Scientist: The starting design is a nanobody against nuclear transport factor 2 from Halieaceae.

Target: MDYAKAAAAVQQYMDGLTGEDVSVIVDLYADDAQIEDPIGSDIVSGREAITQFYGGVLANIKGAELSGPIRVAANEVAFPFQITIGAGDAPMYMDIIDVFKFNDEGKVVLMRAFWGPENTRS

Nanobody: EVQLQASGGGLVQAGGSLRLSCAASRSTEGAVFQGWYRQAPGKQRELVASIRSRGSTYYPDSVKGRFAISRDNAENTVYLQMNSLKPEDTAVYYCNTVLHRFEIFWGQGTQVTVSS

Folding the sequences together gives this model.
């Protein structure tokens, strides 16, 4: 996987998380892609389920930004980021590492997310 | 929207016990995890107990063996049993429920004060 293409996919993901159009995120995924978020959860499979996974919850996100450099190896990218949920006097933060695995067409076929109770802050 | 109400805090002597409750306004069955956190003045909020959807629990070393998290799905309530309390356990305690990484709900804090 070319570093520049992986970085562009990650930036599109960040933009989609703070945008209003779920298709920005869903377009990153292959039709038969899978999501495990967080690791140990039931697998979300296929475009319809992935659209539902992101649909309706983007309005909760008030911010998303990389918290460090991306790492690219083989056909995968791992990236650390923080999301901000809610506003006012009790904002909520989640520190996450996601990994995208790409197919030969540059689409995400597997997303694995690493986060747990220690990564939630307010 | 899930509203969480934490209760059960108070003043207790060192060596004593308290049970905290976190009541949810509706079912949280299937949440990714639910947890108890504490925050002393001037410090960051820290995890003290968590329970995952399948029931596995976690405790940091500072409270392991003294604190126990449990869940009653019929009552939509998560509990924190705190035994052998120490003055360093003095903090505001918060509960949360995480339905999705984009859906995190926090309760208001309940003060626990442990006198020596």
């Amino acid at each position: 996987m070319d570093y520049a293409k992986a970085a562009a996919a990650v930036q599109q993901y960040m933009d989609g998380l703070t945008g209003e159009d779920v298709s920005v995120i869903v377009d990153l995924y292959a039709d038969d892609a899978q999501i495990e978020d967080p690791i140990g959860s039931d697998i979300v499979s296929g475009r319809e389920a992935i659209t539902q996974f992101y649909g309706g919850v983007l309005a909760n996100i008030k911010g998303a930004e990389l918290s460090g450099p991306i790492r690219v190896a083989a056909n995968e990218v791992a990236f650390p980021f923080q999301i901000t949920i809610g506003a006012g006097d009790a904002p909520m933060y989640m520190d996450i590492i996601d990994v995208f695995k790409f197919n030969d067409e540059g689409k995400v076929v597997l997303m694995r997310a690493f986060w747990g109770p220690e990564n939630t802050r307010s | 929207e899930v509203q969480l109400q934490a209760s059960g805090g108070g003043l207790v002597q060192a060596g004593g016990s308290l049970r905290l409750s976190c009541a949810a306004s509706r079912s949280t069955e299937g949440a990714v995890f639910q947890g108890w956190y504490r925050q002393a003045p001037g410090k960051q909020r820290e995890l003290v107990a968590s329970i995952r959807s399948r029931g596995s629990t976690y405790y940091p070393d500072s409270v392991k063996g003294r604190f126990a998290i449990s869940r009653d799905n019929a009552e939509n309530t998560v509990y924190l049993q705190m035994n052998s309390l120490k003055p360093e356990d003095t903090a505001v305690y918060y509960c949360n429920t995480v339905l999705h990484r984009f859906e995190i709900f926090w309760g208001q804090g309940t003060q626990v004060t442990v006198s020596s």

Numbering runs sequentially along each chain, without an antibody scheme. How does the binder sit?

Colleague: All the structures and binding effects here are computed, not measured in a laboratory. The binder's CDR3 lays His100, Phe102 and Ile104 against largely hydrophobic helix and strand surfaces, while its Arg101 forms salt bridges with the target's Asp37 and Asp98. Binder Val32, Phe33 and Val98 gather around the target's Trp115, and CDR2 and framework residues follow the target's loop from Pro117 to Ser122. Each design is compared with the parent, the best so far.

Scientist: Does V98D bind more or less avidly than the parent?

Colleague: Far less avidly, the prediction says. Binder Val98 rests on the target's Trp115, and with aspartate there no reliable pose emerges. A charge probably makes a poor substitute for a nonpolar contact with that ring.

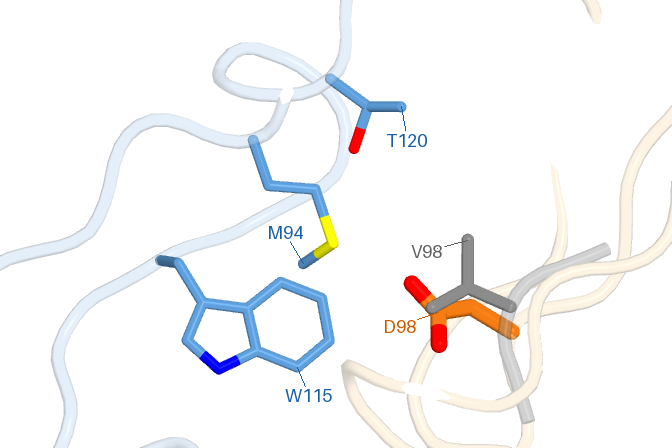
V98D near the target's Met94, Trp115 and Thr120, with the old side chain gray, the new one orange and target residues blue. These views use one predicted model apiece and draw its polar contacts as dashes; some don't hold up in repeat predictions, and the text doesn't count them.

Scientist: What does V32L+V98D+R101A do to engagement?

Colleague: Probably little overall. Binder Leu32 keeps the target's Pro38 but loses Trp115, which Asp98 only grazes. Ala101 gives up arginine's salt bridges and sits against the target's Phe53 and Trp115 in a shifted pose. Together, the other swaps apparently offset V98D. The parent stays.

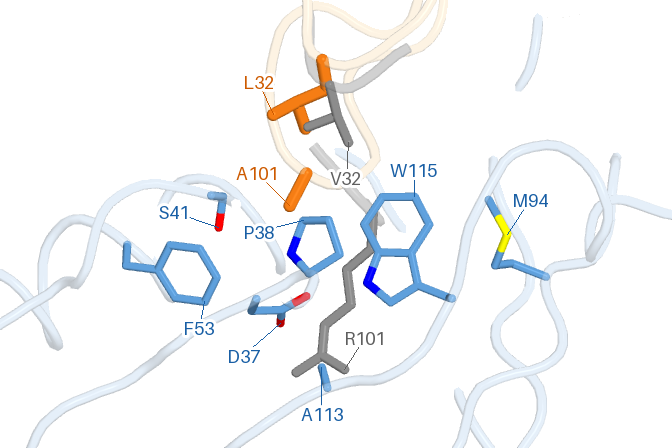
R101A and V32L near the target's Asp37, Pro38, Phe53 and Trp115.

Scientist: Is V32F+F33S+F102L a downgrade?

Colleague: Yes, a large predicted downgrade, with no dependable pose. The binder loses the ring of Phe33, which covers the target's Trp115 to Pro117, and that of Phe102, which reaches Leu17, Tyr54, Val57, Ile61 and Ile83. Position 32 also grows, so the blame can't be divided.

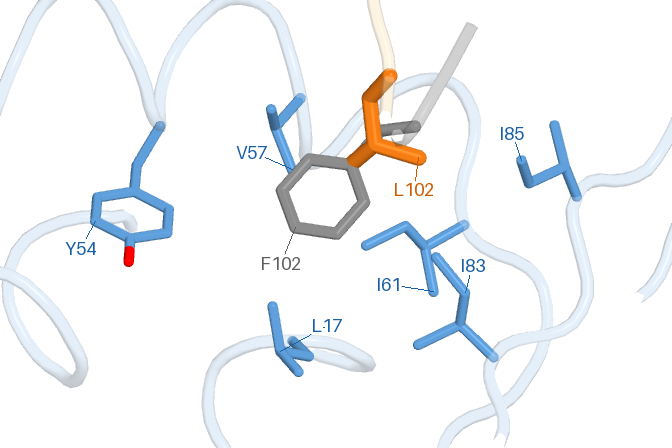
F102L among the target's Leu17, Tyr54, Val57, Ile61 and Ile83.

Scientist: Where does V32L+F102M land?

Colleague: Below the parent, as modelled. Binder Leu32 trades the target's Trp115 for Ser41. Met102 keeps Val57 and Ile83 and reaches Trp115, but loses Leu17, Tyr54, Ile61 and the backbone hydrogen bond to Asn60. A flexible chain may fill this site less well than a ring, though either swap could be responsible.

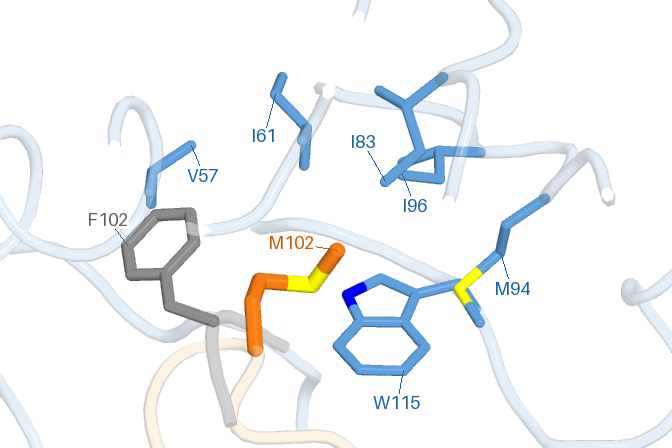
F102M near the target's Val57, Ile83 and Trp115, with the old binder laid onto the new pose.

Scientist: How would binding shift with S50G+Y58D+R101L?

Colleague: It would likely weaken sharply, and no trustworthy pose remains. In the parent's CDR2, Ser50 touches the target's Pro117 and Tyr58 its Glu118. Aspartate might repel that glutamate, while leucine cannot make Arg101's salt bridges, but no swap is isolated.

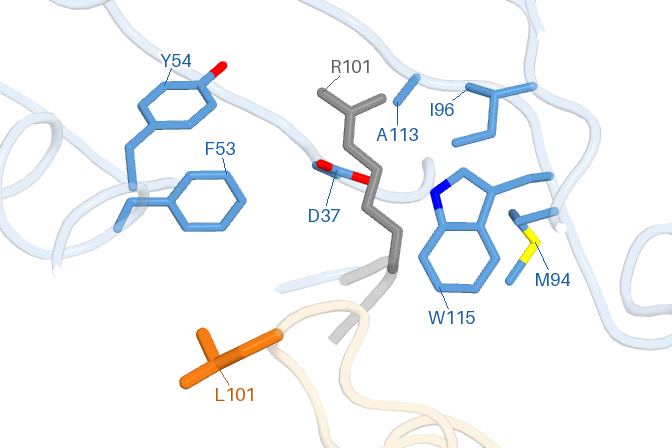
R101L near the target's Asp37, Ile96 and Trp115, with the variant laid onto the earlier pose.

Scientist: Is L99V+H100R+F102Y more or less avid?

Colleague: More avid by prediction, so it becomes the parent. Binder position 99 has no lasting contact either way. Arg100 still touches the target's Phe53, without histidine's backbone hydrogen bond. Tyr102 preserves an aromatic ring against the target's Val57, Ile61 and Ile83, and framework Tyr37 gains the target's Met92. The contacts don't single out a cause.

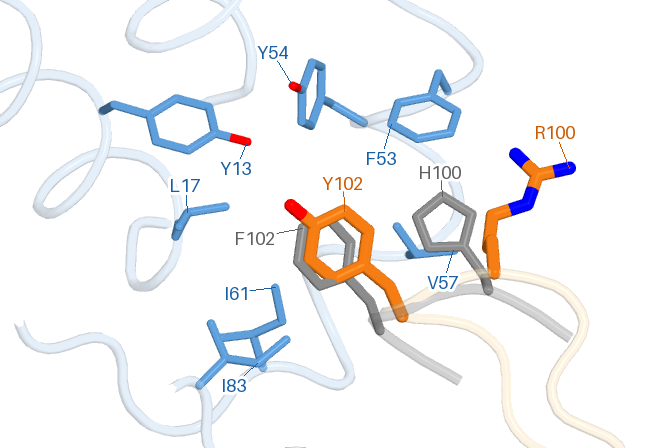
F102Y and H100R near the target's Phe53, Val57, Ile61 and Ile83.

Scientist: What follows for engagement from R101A alone?

Colleague: Probably stronger engagement, and this is the new parent. The binder surrenders its salt bridges to the target's Asp37 and Asp98, and the pose shifts. Ala101 settles against the target's helix at Gly56 and Val57, its backbone hydrogen bonding to Asn60. Binder Tyr102 now hydrogen bonds to the target's Asp37, and Arg100 to the backbone of Asp42. Removing the long side chain seems to let CDR3 find a better fit.

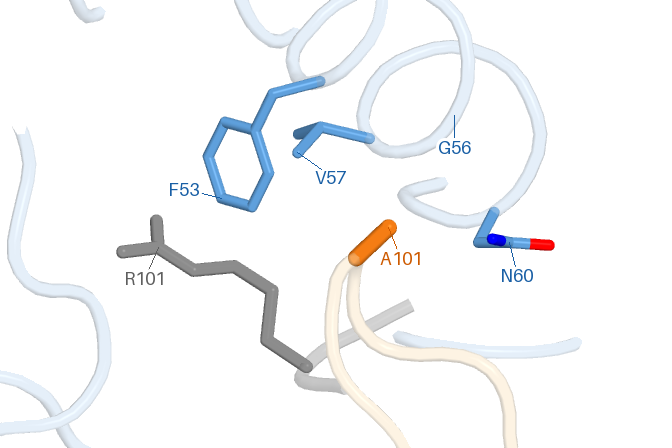
R101A beside the target's Phe53, Gly56, Val57 and Asn60, with the old binder laid onto the new pose.

Scientist: Should F33Y count as a downgrade?

Colleague: Yes, a steep one in the prediction. Binder Tyr33 keeps the target's Trp115 and Pro117 but loses Gly116 and Thr120. Elsewhere, binder Tyr37 leaves the target's Met92 and Arg100 loses its bond to Asp42. In this parent, the added hydroxyl may disturb how the binder seats.

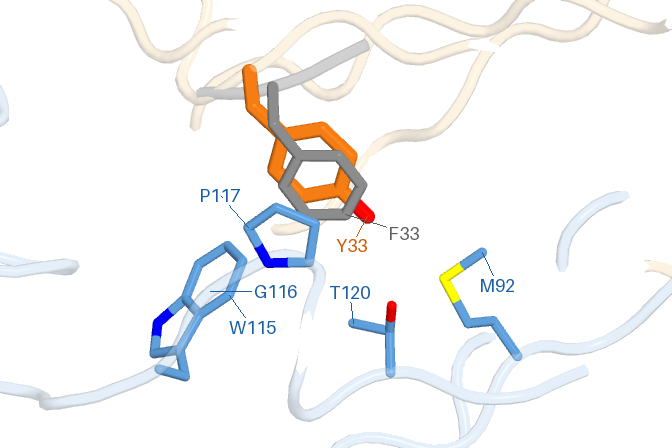
F33Y beside the target's Trp115, Gly116, Pro117 and Thr120.

Scientist: Where does R54A+Y58R+V98P fall against the parent?

Colleague: Far below it, as computed. Binder Ala54 loses arginine's hydrogen bond to the backbone of the target's Gly40. Arg58 gains a salt bridge with the target's Glu118, and Pro98 still touches Trp115. But the pose moves, pulling binder Val32 off Trp115, and the new charge pair evidently can't compensate.

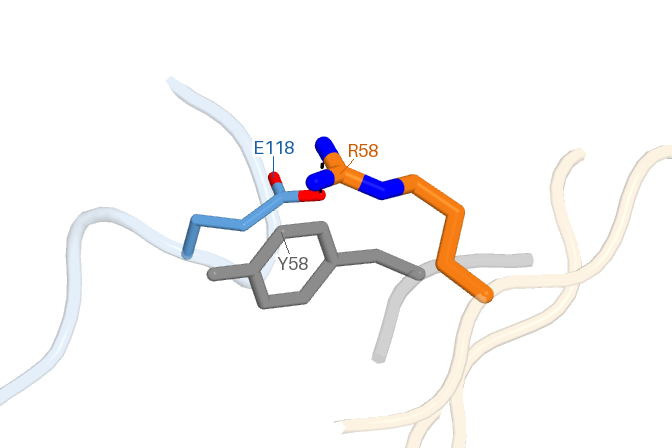
Y58R beside the target's Glu118.

Scientist: How would binding change with F33M+A101W?

Colleague: It would likely weaken greatly. Binder Met33 keeps the target's Trp115 to Pro117 but loses Thr120. Trp101 still meets the target's Gly56 and Val57, without the backbone bond to Asn60. Its bulk may sit poorly against the helix, though losing the ring at 33 could matter too.

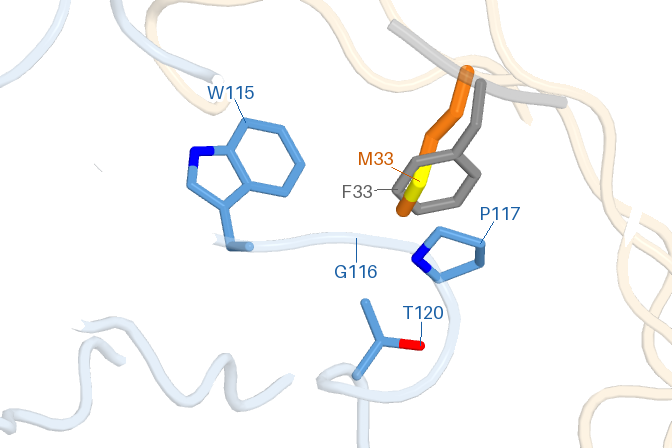
F33M beside the target's Trp115, Gly116, Pro117 and Thr120.

Scientist: Does F33W+R100Y+A101D bind more or less avidly?

Colleague: Much less avidly, according to the model. Binder Trp33, though larger, loses the target's Trp115. Tyr100 touches the target's Phe53 in place of arginine's bonds to the Asp37 and Asp42 backbones. Asp101 keeps the bond to Asn60 but no longer nestles against Gly56 and Val57. Any of these losses could contribute.

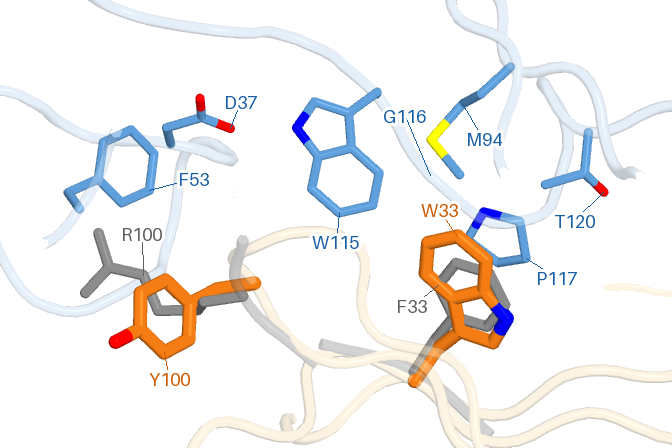
F33W and R100Y near the target's Asp37, Phe53, Trp115 and Pro117.

Scientist: What happens to engagement with F33M+S50Y+Y58R?

Colleague: It probably becomes much weaker. Binder Met33 loses the target's Gly116 and Thr120, Tyr50 stays on Pro117, and Arg58 pairs with Glu118. Binder Arg54 also gains a salt bridge to the target's Asp42, but Val32 and Tyr37 lose contacts. Extra charge pairs seem a poor exchange for close packing.

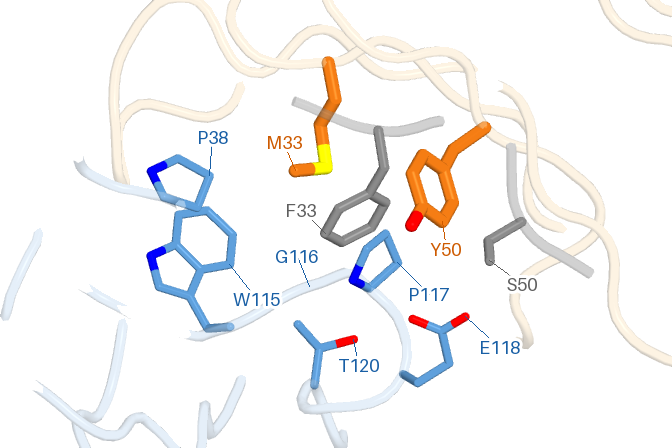
F33M and S50Y near the target's Trp115, Pro117 and Glu118.

Scientist: Is S50M+R100L a step down?

Colleague: Yes, a big predicted one. Binder Met50 touches the target's Pro117 just as serine does. Leu100 merely brushes the target's Asp37 and Ser41, and its side chain cannot supply arginine's hydrogen bonds. That polar loop may suit leucine badly, or methionine may crowd position 50.

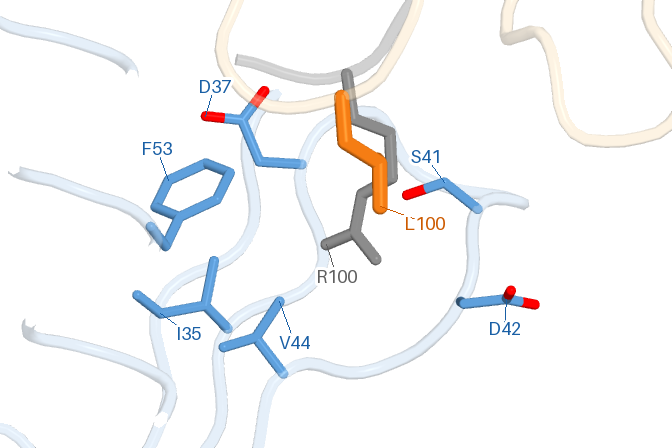
R100L near the target's Asp37, Ser41 and Asp42.

Scientist: Where does V32L+A101R land?

Colleague: Far below the parent in the prediction. Binder Leu32 keeps valine's partners, the target's Pro38 and Trp115. Arg101 leaves the helix and recovers its salt bridges to the target's Asp37 and Asp98, but the pose shifts and binder Phe33, Tyr37 and Arg100 each lose a contact. That fits the earlier preference for alanine, although leucine may share the cost.

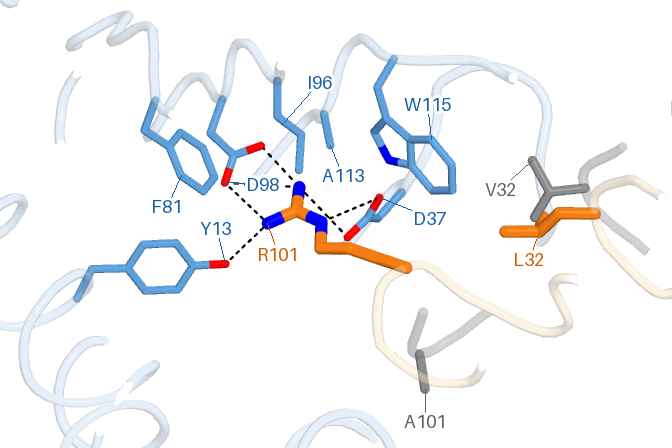
A101R and V32L near the target's Tyr13, Asp37, Asp98 and Trp115.

Scientist: How would binding shift with V98D on this parent?

Colleague: It would likely weaken severely. Binder Asp98 hardly reaches the target's Trp115, and Phe33 slips off Gly116 and Thr120. As a lone swap, it now fares badly in both parents, suggesting that this spot prefers a nonpolar side chain.

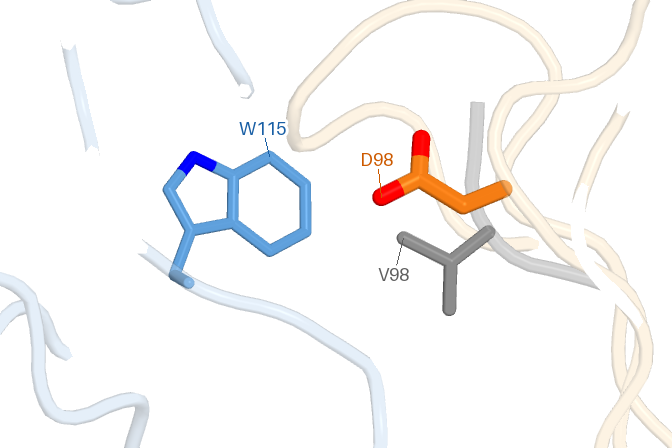
V98D beside the target's Trp115.

Scientist: Is S50N more or less avid?

Colleague: Much less avid, as modelled. Binder Asn50 still touches the target's Pro117, but Val32 loses Trp115, Phe33 loses Thr120 and Tyr37 loses Met92. Even modest extra bulk here may nudge the surrounding interface apart, consistent with the tyrosine and methionine designs.

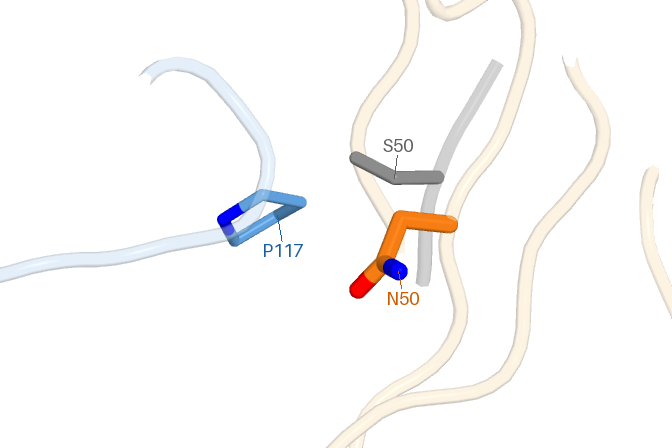
S50N beside the target's Pro117.

Scientist: What do you expect for engagement with R52V+E103Y?

Colleague: Probably weaker engagement. Binder Val52 keeps the target's Pro117 but forfeits the salt bridge to Glu118. Tyr103 adds the target's Gly56 to its Asn60 contact, while Tyr102 stops packing against Asp37. The missing charge pair is a plausible cause, though not an isolated one.

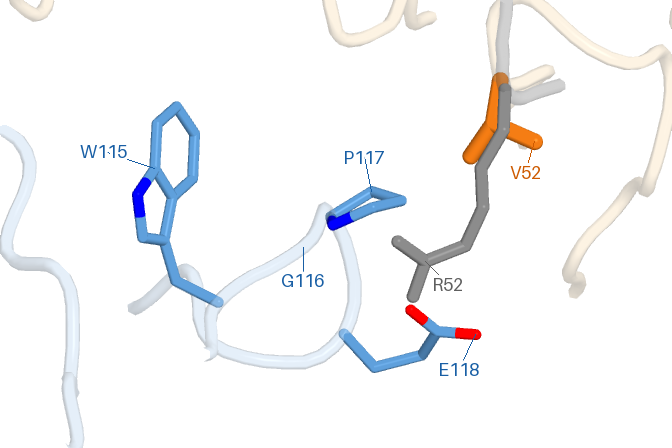
R52V near the target's Pro117 and Glu118.

Scientist: Is A31V+F33Y a downgrade?

Colleague: No, a predicted upgrade, and it becomes the parent. Binder position 31 has no persistent target contact before or after. Tyr33 holds the target's Trp115 and Pro117, losing Gly116 and Thr120 as it does alone, while Ala101 gains Phe53. Since F33Y alone fares so poorly, Val31 makes the difference in this pairing. It may reshape CDR1, but the contacts don't show how.

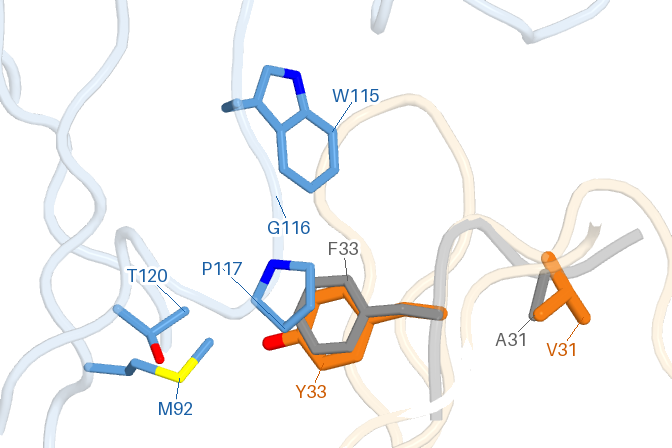
F33Y and A31V near the target's Trp115, Gly116, Pro117 and Thr120.

Scientist: Which design comes out best overall?

Colleague: That one, carrying A31V+F33Y+L99V+H100R+R101A+F102Y. It is predicted to bind far better than the start, with a confidently modelled interface.

Its sequence is: EVQLQASGGGLVQAGGSLRLSCAASRSTEGVVYQGWYRQAPGKQRELVASIRSRGSTYYPDSVKGRFAISRDNAENTVYLQMNSLKPEDTAVYYCNTVVRAYEIFWGQGTQVTVSS

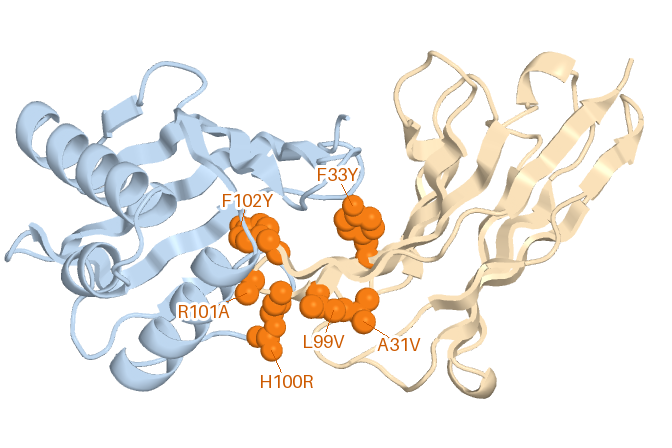
The whole final complex, with the target pale blue, the binder pale orange and side chains that differ from the start as orange spheres.

Scientist: So what does this target want from a binder?

Colleague: The predictions favor an aromatic anchor at binder position 102. Tyrosine there ends up against the target's Val57, Ile61, Ile83, Ile85, Met94 and Ile96, hydrogen bonding to Asp37 and Trp115. Beside it, they favor a small alanine at 101 against the helix, with Ile104 and Trp106 covering the target's Met92.

Around the target's Trp115 and Pro117, they favor binder valines at 32 and 98, a small serine at 50, and phenylalanine at 33, or tyrosine when paired with Val31. The best design also retains binder Arg52 for the target's Glu118 and Arg54 for its Gly40 backbone. Arg100 stays too, though it ends without a steady contact, and none of these arginines is varied alone.

The predictions argue against aspartate at binder position 98, extra bulk at 50 or 101, and pursuing salt bridges at the expense of fit. They also warn against judging a swap apart from its neighbors.